Reading a nanobody interface, one variant at a time

A glutamine on one of the target's strands sits in the middle of this binding site, within reach of all three of the nanobody's binding loops. The target is a DUF3592 domain-containing protein from Bacillota, possibly a single domain of it. All structures here are models, so read every effect on binding as a prediction, not a measurement.

Target sequence: MKKLQINCTQTTQGRVKQLKSKGQDFPTIITVEYEVDSTFYEIRESIKLKSQPIRKGSITIGQKKVAIMGSSSVGSLVKVNYNPDNPSEAYLADNIGKVNV

Starting nanobody: QVQLVESGGSLVQPGGSLRLSCAASGRTDSIGIMGWFRQAPGKEREFVAAINILLGNTNYADSAKGRFTLSRDNTKNTVYLQMNSLKPDDTAVYYCAATLRLTISSSAERYSYWGQGTQVTVSS

In silico complex, binder last:
Amino acid sequence: MKKLQINCTQTTQGRVKQLKSKGQDFPTIITVEYEVDSTFYEIRESIKLKSQPIRKGSITIGQKKVAIMGSSSVGSLVKVNYNPDNPSEAYLADNIGKVNV
Amino acid sequence: QVQLVESGGSLVQPGGSLRLSCAASGRTDSIGIMGWFRQAPGKEREFVAAINILLGNTNYADSAKGRFTLSRDNTKNTVYLQMNSLKPDDTAVYYCAATLRLTISSSAERYSYWGQGTQVTVSS
Repeated sequence: MKKLQINCTQTTQGRVKQLKSKGQDFPTIITVEYEVDSTFYEIRESIKLKSQPIRKGSITIGQKKVAIMGSSSVGSLVKVNYNPDNPSEAYLADNIGKVNV
Repeated sequence: QVQLVESGGSLVQPGGSLRLSCAASGRTDSIGIMGWFRQAPGKEREFVAAINILLGNTNYADSAKGRFTLSRDNTKNTVYLQMNSLKPDDTAVYYCAATLRLTISSSAERYSYWGQGTQVTVSS
């Protein structure tokens, strides 16, 4: 991701076209459409997760996995960073985490 | 599925200031762009300004640059047009507009949702 982040210096908004879950043991795949200079582009990423404590009052009783980028639904808007010299090169700005890609 | 309601239009003196508001309701989570157009009697509806709802980027018509500022409410799907240094030529009905498209356009035909308009009159 470091080279991709270096080259993708422009930000636009994209729209979630699809969320595809293949089951409990597989990542959810998010498909996002965005537009640069009147041309539409599409990217797909695995939604990255983080651990969040489950609490009862002040006591941690467990952990759950939640999306680093927050919740998404089809039709909602997300931030897309893209390479202005090659707009097909892009990534979701808020889907950056510790999980290997 | 989206309704837009403008408010804030008034009579003001030349050189005065006015703030217009536009509140969106309904399926607002899918709105990509909101903006303002205006129409003076006998003239075509013209672009004033628009804002990218998620990113906050703005574009202004040349007649608005330096005098008008478009902003948004982070939590309420409301946009504001702050108009300063008003001139008689700014007299018009101001319309809020919205589109599900992802990029700003100055063309009125690209916008699918419109308010009823609010009158701004700049006169001595």

Numbering is sequential along each chain, without an antibody scheme. The glutamine is target Gln13. Every mutation is in the nanobody, and each variant is built on and compared with the working design, the best so far.

Arg110, in CDR3, has no steady contact with the target. If only improvements are worth pursuing, does R110L qualify?

Result: It doesn't; predicted binding is about flat. Leucine finds no lasting partner either, and the backbone hydrogen bond from binder Leu54 to target Gln13 disappears without evident cost. Arginine stays.

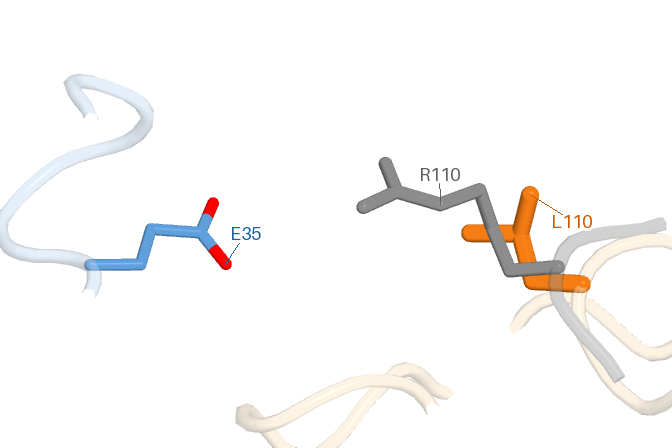
R110L near target Glu35, with the old side chain gray, the new one orange and target residues blue. Here and below, any dashes link polar atoms that lie close in one sampled model; the discussion ignores those that don't recur across predictions.

Leu55, in CDR2, rests against target Thr11, Thr12, Gln13 and Lys79. Would L55Q compromise the binder's hold?

Result: Yes, severely, by prediction. The model no longer places the binder reliably. A polar amide is probably a poor substitute for leucine against the threonine methyl groups and lysine's hydrocarbon stem.

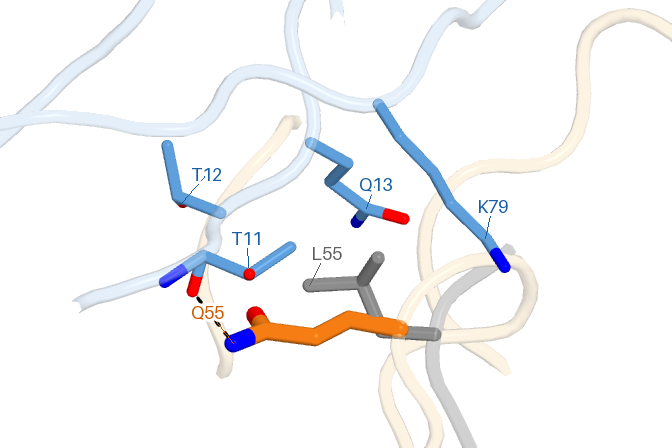
L55Q with target Thr11, Thr12, Gln13 and Lys79.

Thr103, in CDR3, touches target Glu35 and hydrogen-bonds to it. Would you keep T103G or drop it?

Result: Drop it; predicted binding suffers, and the pose becomes uncertain. Glycine has no hydroxyl to offer the carboxylate and may also loosen the loop.

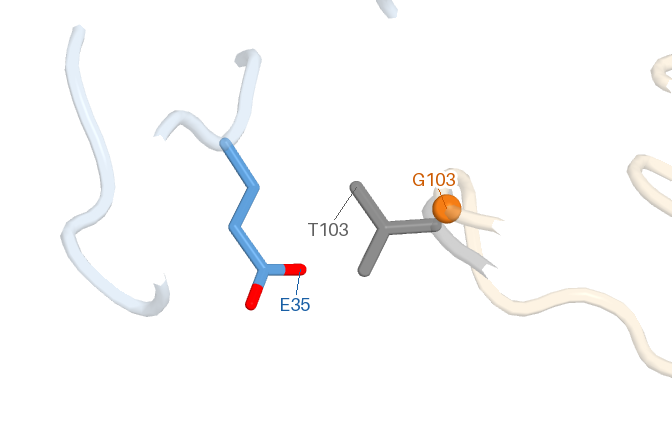
T103G with target Glu35.

Asp29, in CDR1, grazes target Gly75, Ser76 and Leu77, while Leu100, in CDR3, makes a backbone hydrogen bond to target Arg15. Is a variant with D29F and L100F stronger or weaker?

Result: Stronger, the model predicts, and it becomes the working design. Phe29 lies against Gly75, and Phe100 keeps the bond to Arg15. Glycine leaves its backbone exposed, which may suit a flat ring, but neither mutation can be credited alone.

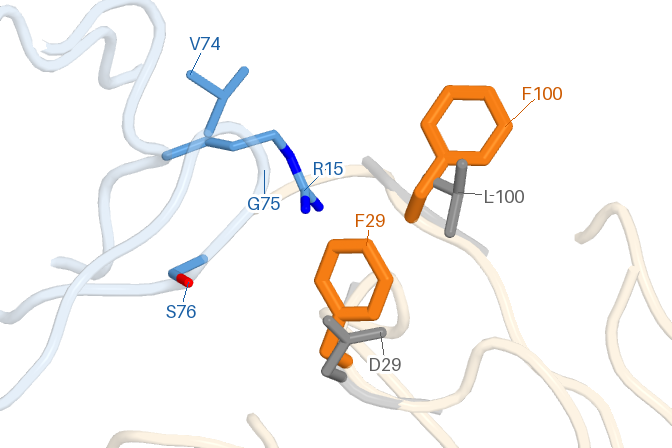
D29F and L100F with target Arg15, Val74, Gly75 and Ser76.

Ile33, in CDR1, only brushes target Gln13. Does I33M qualify as an improvement?

Result: It doesn't; predicted binding goes down. Methionine makes equally faint contact. Binder Ile53 gains a backbone hydrogen bond to Gln13, but binder Leu102 loses touch with target Tyr34, suggesting that position 33 helps arrange the neighboring loops.

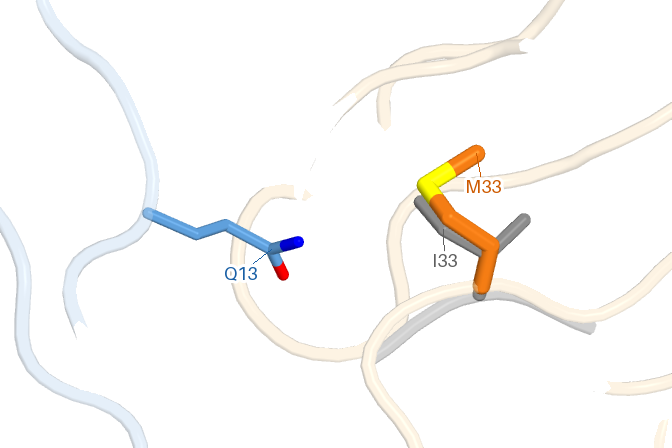
I33M with target Gln13.

Asn52, in CDR2, touches and hydrogen-bonds to target Gln13 in the working design. Is N52D likely to weaken the hold?

Result: Yes, a large loss is predicted, with no dependable pose. Aspartate is nearly the same size, so the likely problem is a negative charge partly shielded from water beside Gln13.

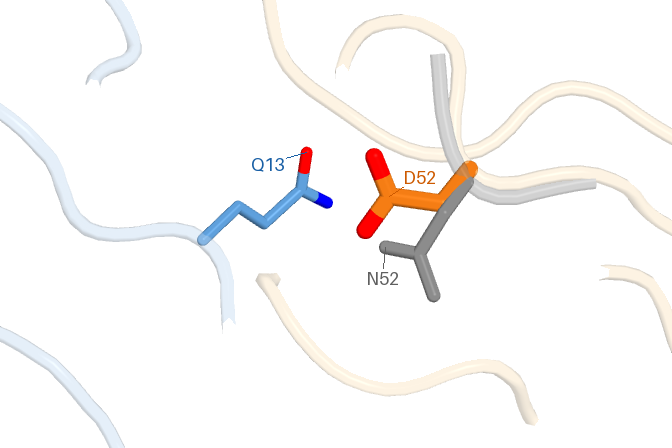
N52D, overlaid on the earlier pose, with target Gln13.

Leu102, in CDR3, nestles against target Gln13, Gly14, Arg15 and Tyr34, and its backbone hydrogen-bonds to Gln13. Should L102Y be kept or dropped?

Result: Drop it; computed binding suffers badly and the binder's placement is unclear. Tyrosine's long, rigid side chain probably overfills a space that fits leucine.

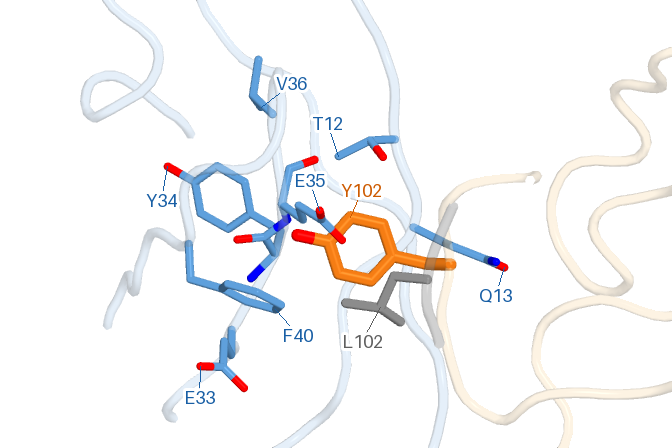
L102Y, overlaid on the earlier pose, with target residues including Gln13, Glu33, Tyr34 and Glu35.

Leu54, in CDR2, contacts target Gln13, Leu77, Val78 and Lys79, and makes a backbone hydrogen bond to Gln13. Does L54G give a stronger or weaker binder?

Result: Much weaker, by prediction, with no settled binding arrangement. Glycine could still supply the backbone bond, so the loss probably reflects the missing side chain over this largely nonpolar patch.

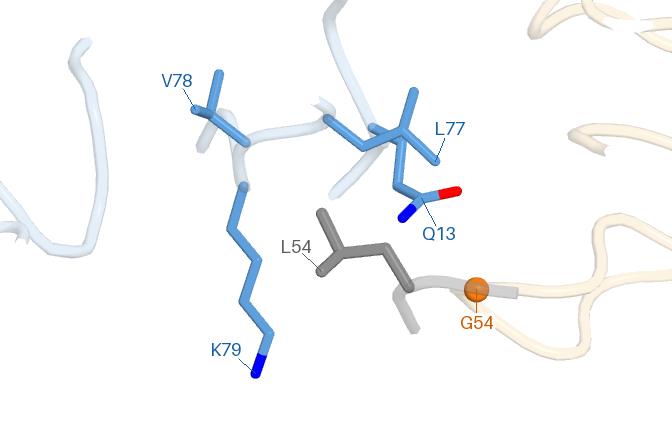
L54G with target Gln13, Leu77, Val78 and Lys79.

Together, binder Leu54 and Leu55 cover the target from Thr11 to Gln13 and from Leu77 to Lys79. Does combining L54Y and L55N earn a place?

Result: It doesn't; predicted binding falls steeply, and the model cannot dock the variant convincingly. Asparagine may repeat glutamine's polarity problem at 55, and tyrosine may be too bulky at 54, but their effects cannot be separated.

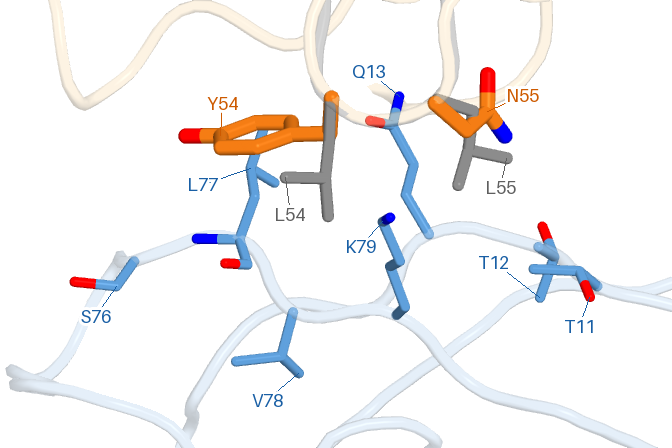
L54Y and L55N, overlaid on the earlier pose, with target residues including Thr11, Gln13, Leu77 and Lys79.

Gly32, in CDR1, hydrogen-bonds through its backbone to target Gln13, and binder Leu102 lies along Gln13, Gly14, Arg15 and Tyr34. Would G32L with L102I compromise the hold?

Result: Yes, the modeled hold is far poorer and the pose unreliable. Leucine may crowd position 32, or isoleucine's branch near the backbone may fit badly at 102, or both.

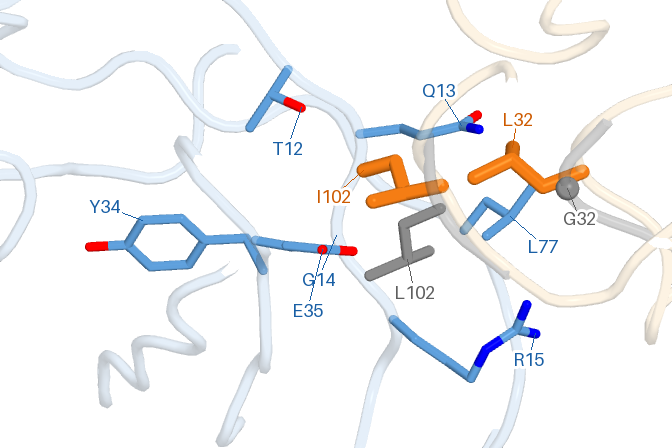
G32L and L102I, overlaid on the earlier pose, with target residues including Gln13, Arg15, Tyr34 and Leu77.

Binder Gly32, with its backbone bond to target Gln13, now changes alone. Would you keep G32D?

Result: Drop it; binding is expected to suffer greatly, and no clear pose emerges. Although target Arg15 is nearby, aspartate probably forces bulk and charge into a tight spot beside target Leu77.

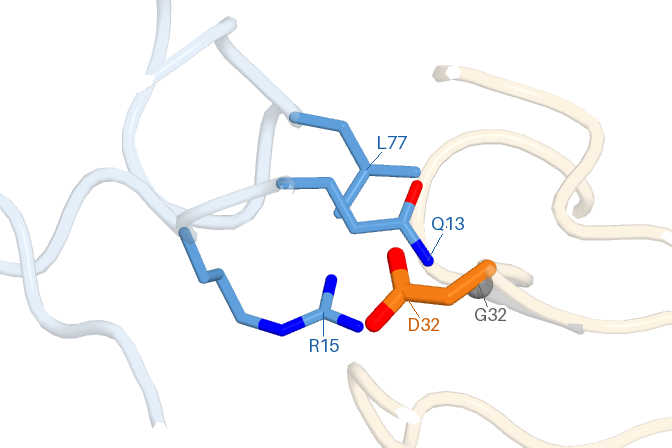
G32D, overlaid on the earlier pose, with target Gln13, Arg15 and Leu77.

G32W puts a large aromatic at the same glycine next to target Gln13. Is this variant stronger or weaker?

Result: Far weaker in the model, again without a trustworthy placement. Nonpolar, acidic and aromatic replacements have all fared poorly here, making lack of room the simplest shared explanation.

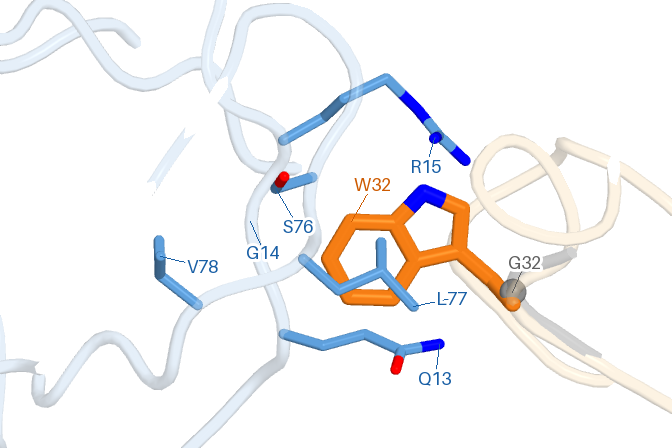
G32W, overlaid on the earlier pose, with target residues including Gln13, Arg15 and Leu77.

Back in CDR3, Leu102 still touches target Gln13, Gly14, Arg15 and Tyr34. Does L102F count as an improvement?

Result: It doesn't; predicted binding drops sharply and the pose is in doubt. Phenylalanine lacks tyrosine's hydroxyl yet also does badly, which points to the ring itself as the misfit.

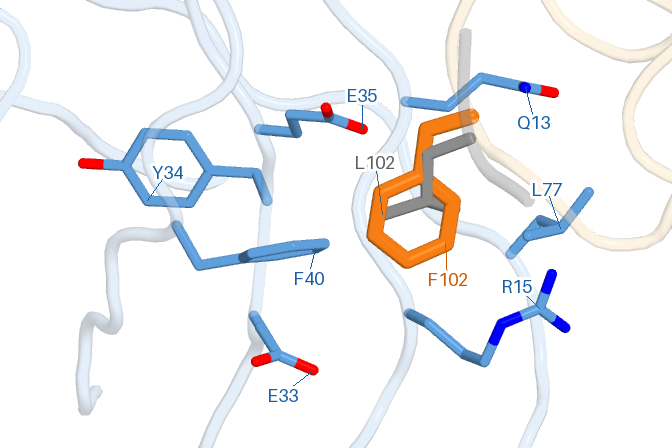
L102F with target residues including Gln13, Arg15, Tyr34 and Glu35.

Ser30, in CDR1, makes a backbone hydrogen bond to target Arg15. Would S30G loosen the hold?

Result: Unlikely; the hold is predicted to tighten, and this becomes the working design. Gly30 keeps the bond, while binder Phe29 now reaches target Ser76 as well. Glycine's flexibility may let the neighboring ring settle more fully.

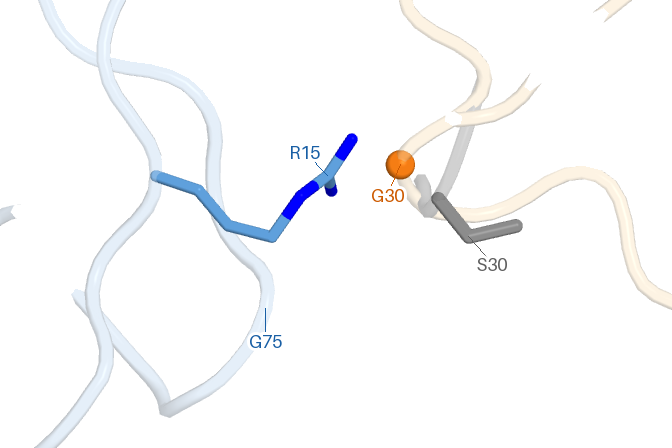
S30G with target Arg15 and Gly75.

Binder Gly32 bonds to target Gln13 through its backbone, and binder Asn52 touches and hydrogen-bonds to the same residue. Would you keep or drop G32A with N52A?

Result: Keep it; predicted binding improves, giving a new working design. Ala32 retains the backbone bond and adds contact with target Leu77, so a methyl apparently fits where larger groups did not. Ala52 only skims Gln13, but binder Leu55 gains a backbone hydrogen bond to it. Asparagine's bond is thus dispensable here, consistent with charge being the trouble in N52D. Which alanine drives the gain is unresolved.

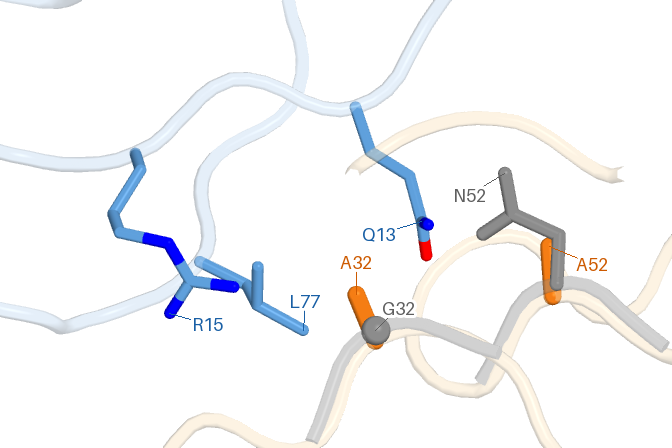
G32A and N52A with target Gln13, Arg15 and Leu77.

Ile31, in CDR1, lightly touches target Leu77, and binder Phe100 makes a backbone hydrogen bond to target Arg15. Is a variant with I31K and F100M stronger or weaker?

Result: Much weaker, the prediction says, with no well-defined pose. Lysine brings positive charge near Arg15 and nonpolar Leu77, while methionine may support CDR3 less well. Either could be responsible.

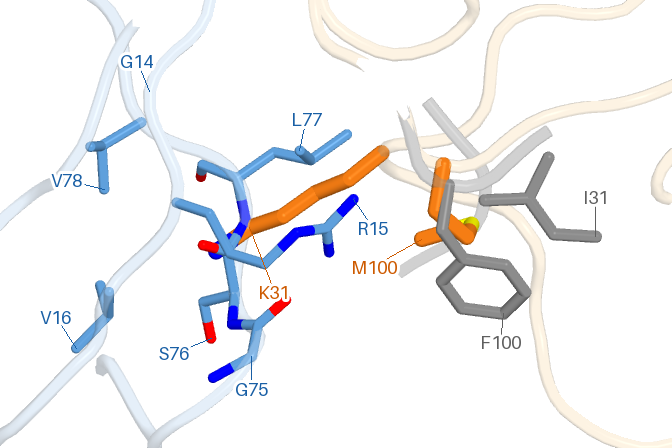
I31K and F100M, overlaid on the earlier pose, with target residues including Arg15, Ser76 and Leu77.

The best design carries D29F, S30G, G32A, N52A and L100F, and is predicted to bind far better than the starting nanobody. Its interface is modeled with confidence and includes a salt bridge from binder Arg110, initially without a partner, to target Glu35.

Final nanobody: QVQLVESGGSLVQPGGSLRLSCAASGRTFGIAIMGWFRQAPGKEREFVAAIAILLGNTNYADSAKGRFTLSRDNTKNTVYLQMNSLKPDDTAVYYCAATFRLTISSSAERYSYWGQGTQVTVSS

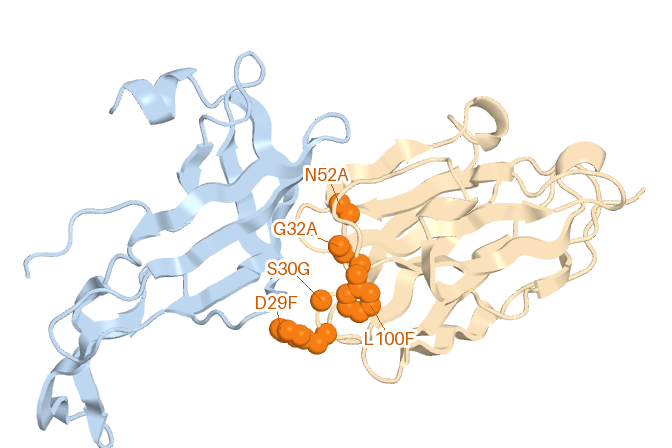
The final complex, with the target pale blue, the binder pale orange and side chains that differ from the start as orange spheres.

The predictions favor a binder that meets target Gln13 with backbone hydrogen bonds from positions 32, 54, 55 and 102, and target Arg15 with those from 30 and 100. Around these bonds, they favor leucines at 54, 55 and 102 for close nonpolar contact, threonine at 103 for target Glu35, glycine at 30 and isoleucine at 33. Phenylalanines at 29 and 100, and alanines at 32 and 52, are supported as pairs. They disfavor side chains larger than alanine at 32, negative charge at 52, glycine at 54 or 103, polar amides at 55 and aromatic rings at 102.